# Antibody substitutions against a DUF424 domain-containing protein

The target is a DUF424 domain-containing protein from Euryarchaeota.

Target sequence: MYLKIHNIPGQGSILAACDAELMGKTLTSPLCDVEIDPSFYGDTRATEEELLAALADVCSANLMGKRVCDIAIKAGLLEIESCLLIEGVPHAQIYGV

Starting antibody Fv: VH: EVQLVQSGAEVKKPGSSVKVSCKASGGNFRSLAISWVRQAPGQGLEWMGAIILPWDSIDYAQKFQGRVTITADESTSTAYMELSSLRSEDTAVYYCARGLVGSGGLDYWGQGTLVTVSS VL: NFMLTQPHSVSESPGKTVTISCTRSSGSITYTGVQWYQQRPGSAPTTVIYENNKRPSGVPDRFSGSIDSSSNSASLTISGLKTEDEADYYCQSYDDIINVVIFGGGTKLTVL

All structures and binding effects here are computed predictions, not measurements.

## VH G102S

Does VH G102S (numbering each chain sequentially) weaken or strengthen association with the target?

Result: It strengthens predicted association and becomes the template, the best design so far and the base for further substitutions.

In CDR-H3, glycine only grazes target E48, R67 and I71. Serine hydrogen-bonds to target D70 and K74, adds a backbone bond to D70 and packs against I71. Anchoring to this helix plausibly outweighs the contacts VH I52 and VH S57 lose with target K66, which VH V101 now touches.

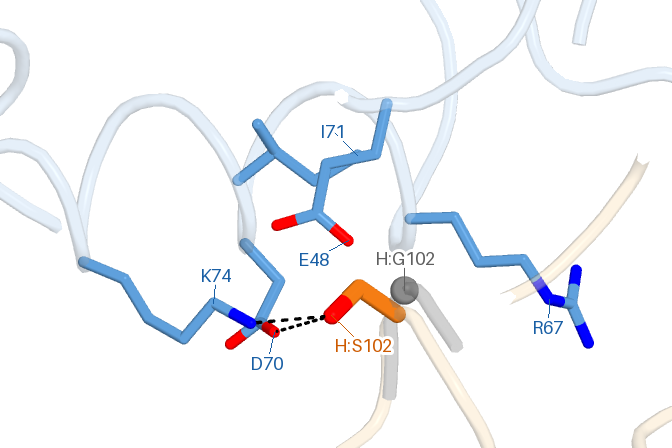
VH G102S near target D70, I71 and K74, with the old residue gray, the new one orange and target residues blue. In every panel, a dashed line is a polar contact in that particular model; a bond that most other predictions lack is treated as absent in the text.

## VH L100I

Imagine a design differing from the template only by VH L100I. How does its affinity compare?

Result: Predicted affinity is higher, and this becomes the template.

Leucine makes no steady target contact, and isoleucine only brushes target D70 and K74. VH I52 also regains its packing on target K66, so the benefit may be indirect, perhaps through the shape of CDR-H3.

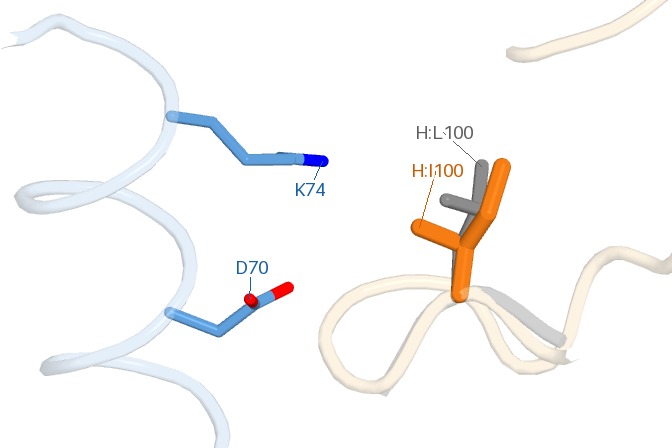
VH L100I beside target D70 and K74.

## VH S31K and VL Y94L

Does pairing VH S31K with VL Y94L help or damage binding?

Result: Predicted binding improves, and both substitutions join the template.

In CDR-H1, lysine packs against target I80 and forms a salt bridge with E81, where serine has no lasting contact. In CDR-L3, leucine rests against target R67, as tyrosine does. The new charge pair is an attractive explanation, but neither substitution is tested alone.

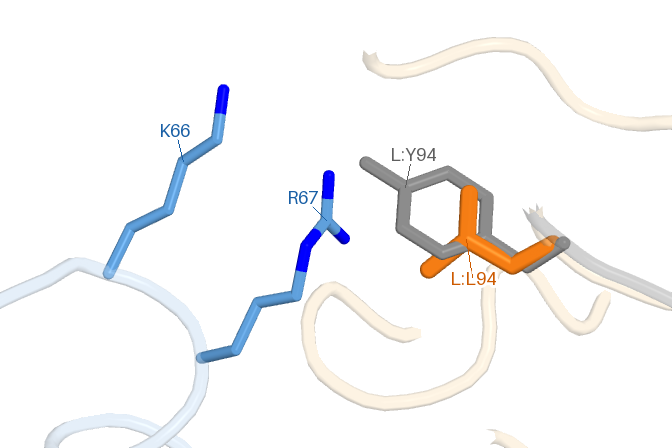
VL Y94L beside target K66 and R67.

## VH S102R

Does VH S102R bind more tightly or more loosely than the template?

Result: More loosely, the prediction says, so the template stays.

Arginine forms salt bridges with target E48 and D70, but replaces serine's hydrogen bond to K74 with a nearby positive charge. A small hydroxyl probably suits this mixed-charge patch better.

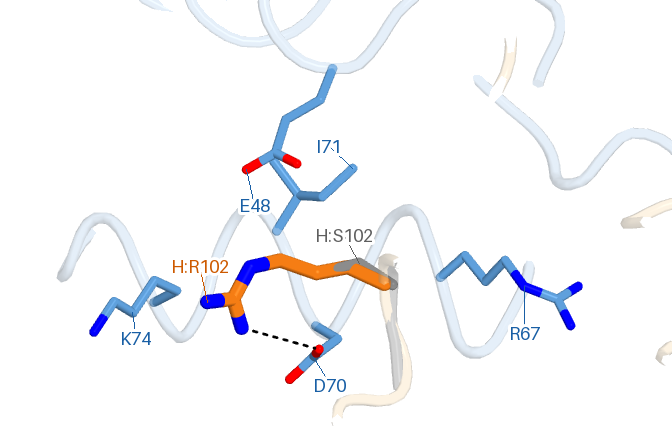
VH S102R among target E48, D70, I71 and K74.

## VH S57R

If we swap in VH S57R, does the binder hold on any differently?

Result: Yes, its predicted hold weakens, and serine stays.

This CDR-H2 serine only skims target K66. Arginine reaches target E21 for a salt bridge but also lies against K66, where repulsion may outweigh the gain.

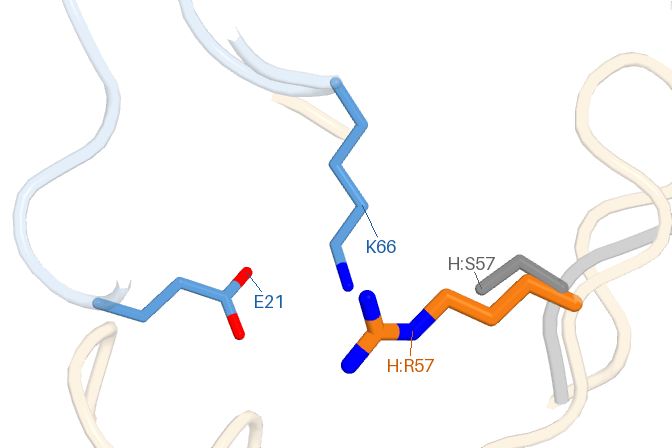
VH S57R near target E21 and K66.

## VL E51D

Does VL E51D weaken or strengthen the association?

Result: Neither. Predicted binding is about the same, and the template is unchanged.

The shorter CDR-L2 acid loses glutamate's salt bridge to target K74 and remains near the negative E48. That bridge apparently contributes little.

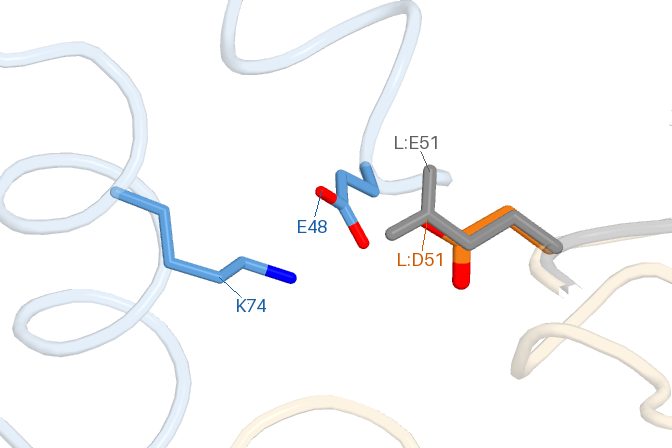
VL E51D near target E48 and K74.

## VH I52R

Suppose the only change is VH I52R. How does affinity compare?

Result: Predicted affinity is lower, so isoleucine stays.

Both residues pack against target K66 from CDR-H2, but arginine brings positive charge close to K66 and R67. VH D59 also loses its salt bridge to K66. Neutral packing seems the better match.

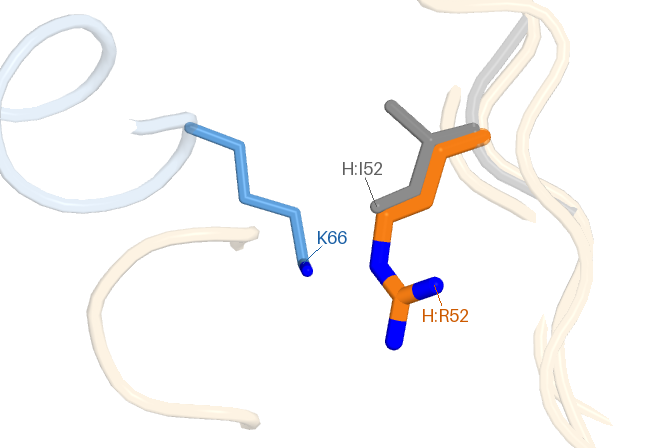
VH I52R beside target K66.

## VL L94R

Does VL L94R help or damage binding?

Result: Predicted binding suffers badly, and leucine stays.

Arginine keeps leucine's packing against target R67 but sets two positive charges together, and VL D96 stops packing on R67. Repulsion is the likely cost.

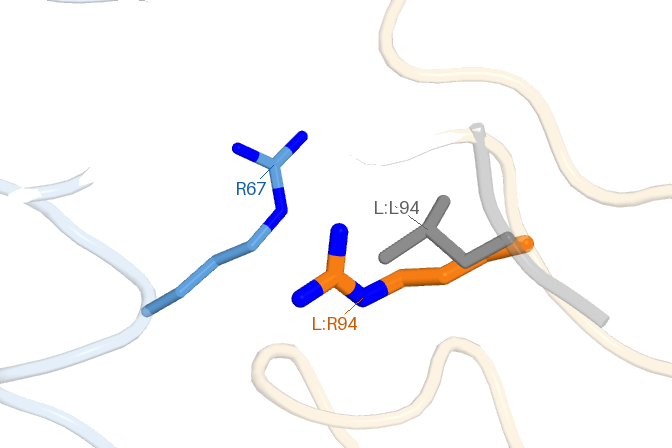
VL L94R beside target R67.

## VH W55L

Does VH W55L bind more tightly or more loosely than the template?

Result: Neither; it is predicted to bind about as well. The template keeps tryptophan.

The CDR-H2 tryptophan spreads across target K66, C69, I73, I80, L85 and P90. Leucine retains only K66 and P90, and VH K31 loses its packing on target I80. The contacts do not explain why this costs so little.

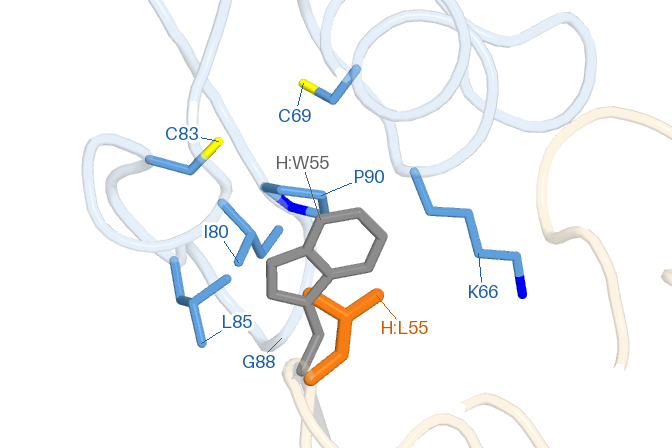
VH W55L among target K66, C69, I80, L85 and P90.

## VL Y31V and VL I97R

With VL Y31V and VL I97R swapped in, does the binder hold on differently?

Result: Yes, its modelled hold is far weaker. Neither is kept.

In CDR-L1, valine preserves tyrosine's packing on target R45. In CDR-L3, arginine gives up isoleucine's packing on target A20 and only grazes E21 and R45. VL D96 gains a hydrogen bond to the target M1 backbone, while VH K31 stops packing on target I80. Reduced hydrophobic contact may matter, but either substitution could be responsible.

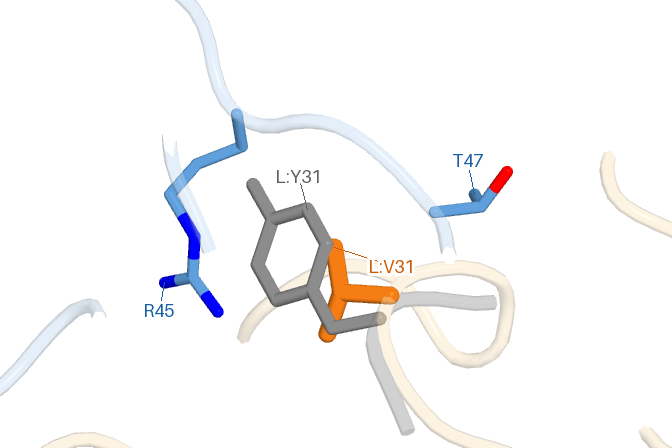
VL Y31V near target R45 and T47.

## VH D59E and VL D96E

Do VH D59E and VL D96E together weaken or strengthen the association?

Result: They greatly weaken predicted association, so both aspartates stay.

The salt bridges survive, VH E59 with target K66 and VL E96 with target R45. VL E96 even adds packing on target A20 and R45 and a hydrogen bond to the M1 backbone. These contacts leave the drop unexplained, though one or both longer side chains might be strained.

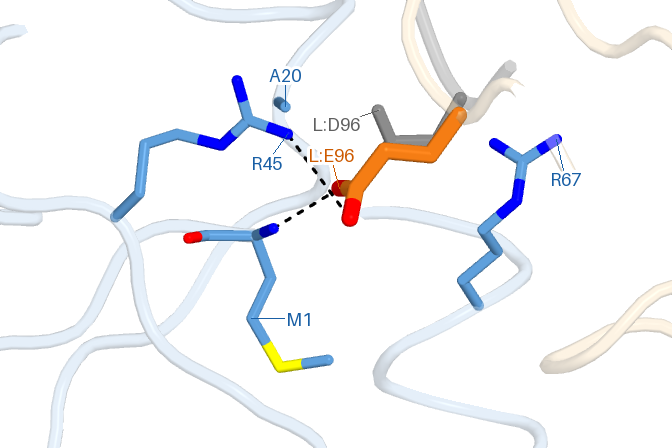
VL D96E among target M1, A20, R45 and R67.

## VL L94R and VL N99V

Imagine the template with VL L94R and VL N99V. How does affinity compare?

Result: Predicted affinity is far lower, and the pair is dropped.

No reliable pose emerges, so the new contacts are unknown. Valine cannot reproduce asparagine's side-chain hydrogen bonds to target E21 and R67. However, VL L94R alone already fares very poorly, leaving valine's share uncertain.

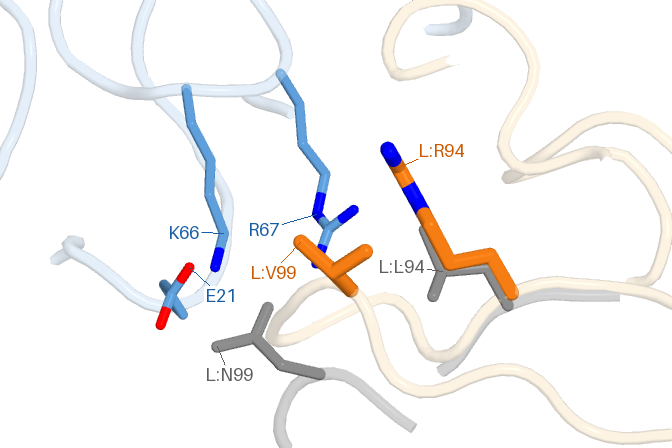
VL L94R and VL N99V laid onto the template's pose, near target E21, K66 and R67.

## VH S102G and VL Y31R

Does combining VH S102G with VL Y31R help or damage binding?

Result: Predicted binding suffers severely, and the template stands.

The complex cannot be placed with confidence. Glycine removes the hydroxyl that bonds to target D70 and K74, while arginine would put positive charge where tyrosine meets target R45. Both could contribute.

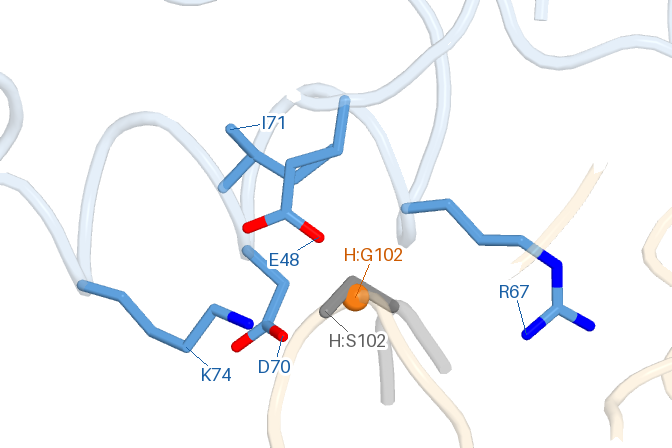
VH S102G overlaid on the template's pose, near target D70, I71 and K74.

## VH V101Y

Does VH V101Y bind more tightly or more loosely than the template?

Result: It is expected to bind more loosely, so valine stays.

From CDR-H3, valine nestles against target K66, R67 and D70. Tyrosine keeps only D70, suggesting that its ring is too large for this spot on the helix.

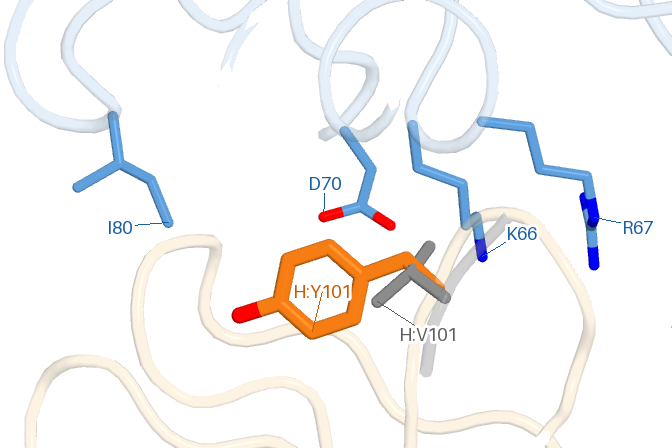
VH V101Y near target K66, R67, D70 and I80.

## VL D96N

If we swap in VL D96N, does the binder's hold change?

Result: Yes, its predicted hold falls sharply. Aspartate stays.

The CDR-L3 aspartate forms a salt bridge with target R45 and packs against R67. With asparagine, similar in size but neutral, there is no dependable pose. This points to the charge as important.

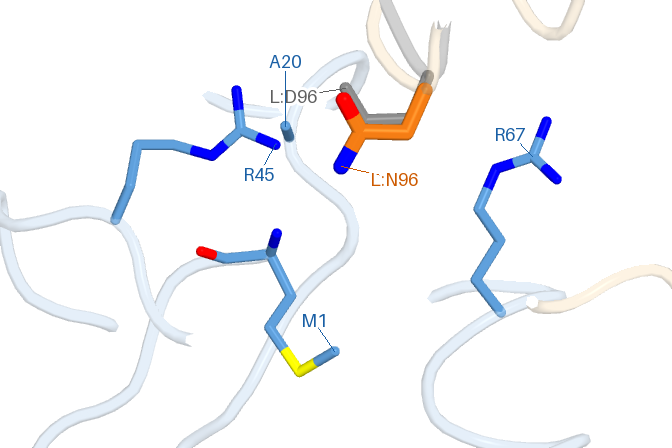
VL D96N placed on the template's pose, near target M1, A20, R45 and R67.

## VL E51F and VL N99P

Do VL E51F and VL N99P weaken or strengthen the association?

Result: They greatly weaken computed association, and neither is kept.

The pose is too uncertain to read. Phenylalanine cannot form glutamate's bridge to target K74, while proline lacks the amide that bonds to target E21 and R67 and may distort CDR-L3. Their effects cannot be separated.

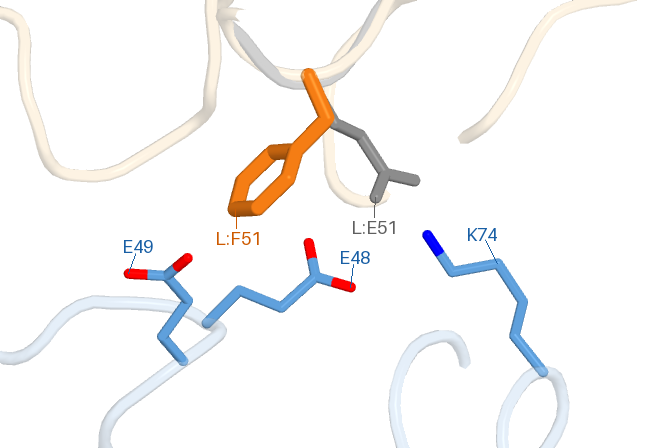
VL E51F laid onto the template's pose, near target E48, E49 and K74.

## VL T30L and VL L94Y

Picture the template with VL T30L and VL L94Y. How does affinity compare?

Result: Predicted affinity is lower, so the template stays.

VL L30, like threonine, only brushes target T47. The restored VL Y94 keeps the packing on target R67 and adds a hydrogen bond to it, and VL Y31 gains packing on target A46 and T47. These added contacts do not account for the decline.

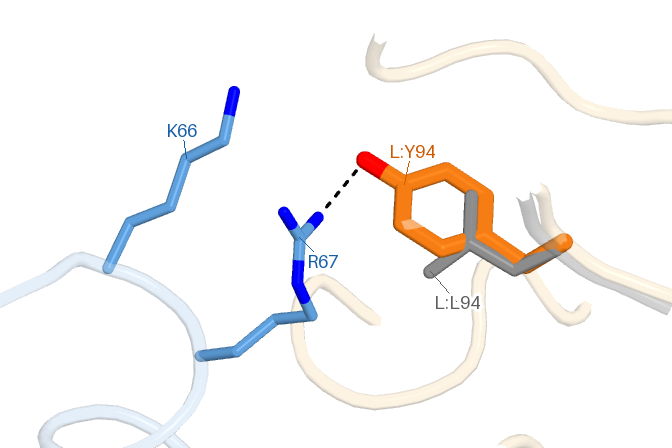
VL L94Y beside target K66 and R67.

## VL Y31S and VL E51L

Does pairing VL Y31S with VL E51L help or damage binding?

Result: Predicted binding suffers heavily, and the pair is dropped.

Serine merely skims target R45 and A46, losing tyrosine's packing on R45. Leucine packs against target E48, removing a like-charge pairing but also the bridge to K74. Since VL E51D loses that bridge harmlessly, the missing tyrosine is a plausible, unproven cause.

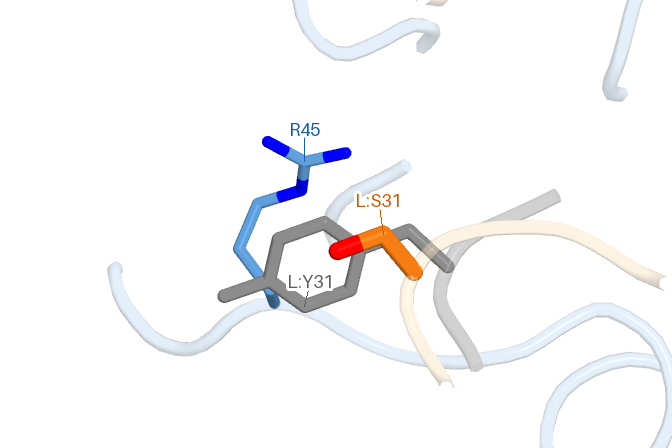
VL Y31S beside target R45.

## What this target wants from a binder

The best design carries VH S31K, VH L100I, VH G102S and VL Y94L. It has a confidently modelled interface and is predicted to bind far better than the start.

Final sequence: VH: EVQLVQSGAEVKKPGSSVKVSCKASGGNFRKLAISWVRQAPGQGLEWMGAIILPWDSIDYAQKFQGRVTITADESTSTAYMELSSLRSEDTAVYYCARGIVSSGGLDYWGQGTLVTVSS VL: NFMLTQPHSVSESPGKTVTISCTRSSGSITYTGVQWYQQRPGSAPTTVIYENNKRPSGVPDRFSGSIDSSSNSASLTISGLKTEDEADYYCQSLDDIINVVIFGGGTKLTVL

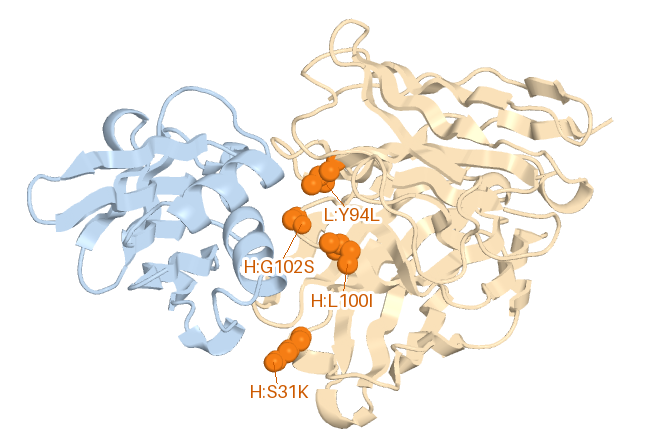
The final complex, with the target pale blue, the binder pale orange and side chains that differ from the start as orange spheres.

Along the target helix spanning K66 to K74, the predictions favor compact CDR-H3 residues: valine at VH 101 for packing and serine at VH 102 for hydrogen bonds, with isoleucine at VH 100 beside them. They favor aspartates at VH 59 and VL 96, facing target K66 and R45, and neutral packing from VH I52, VL L94 and VL Y31 on target K66, R67 and R45 respectively.

The favored design also pairs VH K31 with target E81, VL I97 with target A20, and VL N99 with target E21 and R67. These positions, like VH 59 and VL 31, are tested only in combination. VH 55 tolerates leucine, and VL 51 tolerates aspartate.

The predictions disfavor arginine beside the target's positive residues, a bulky ring at VH 101, neutralizing VL D96 and lengthening both aspartates together. Matching charge and size appears to matter more here than adding contacts.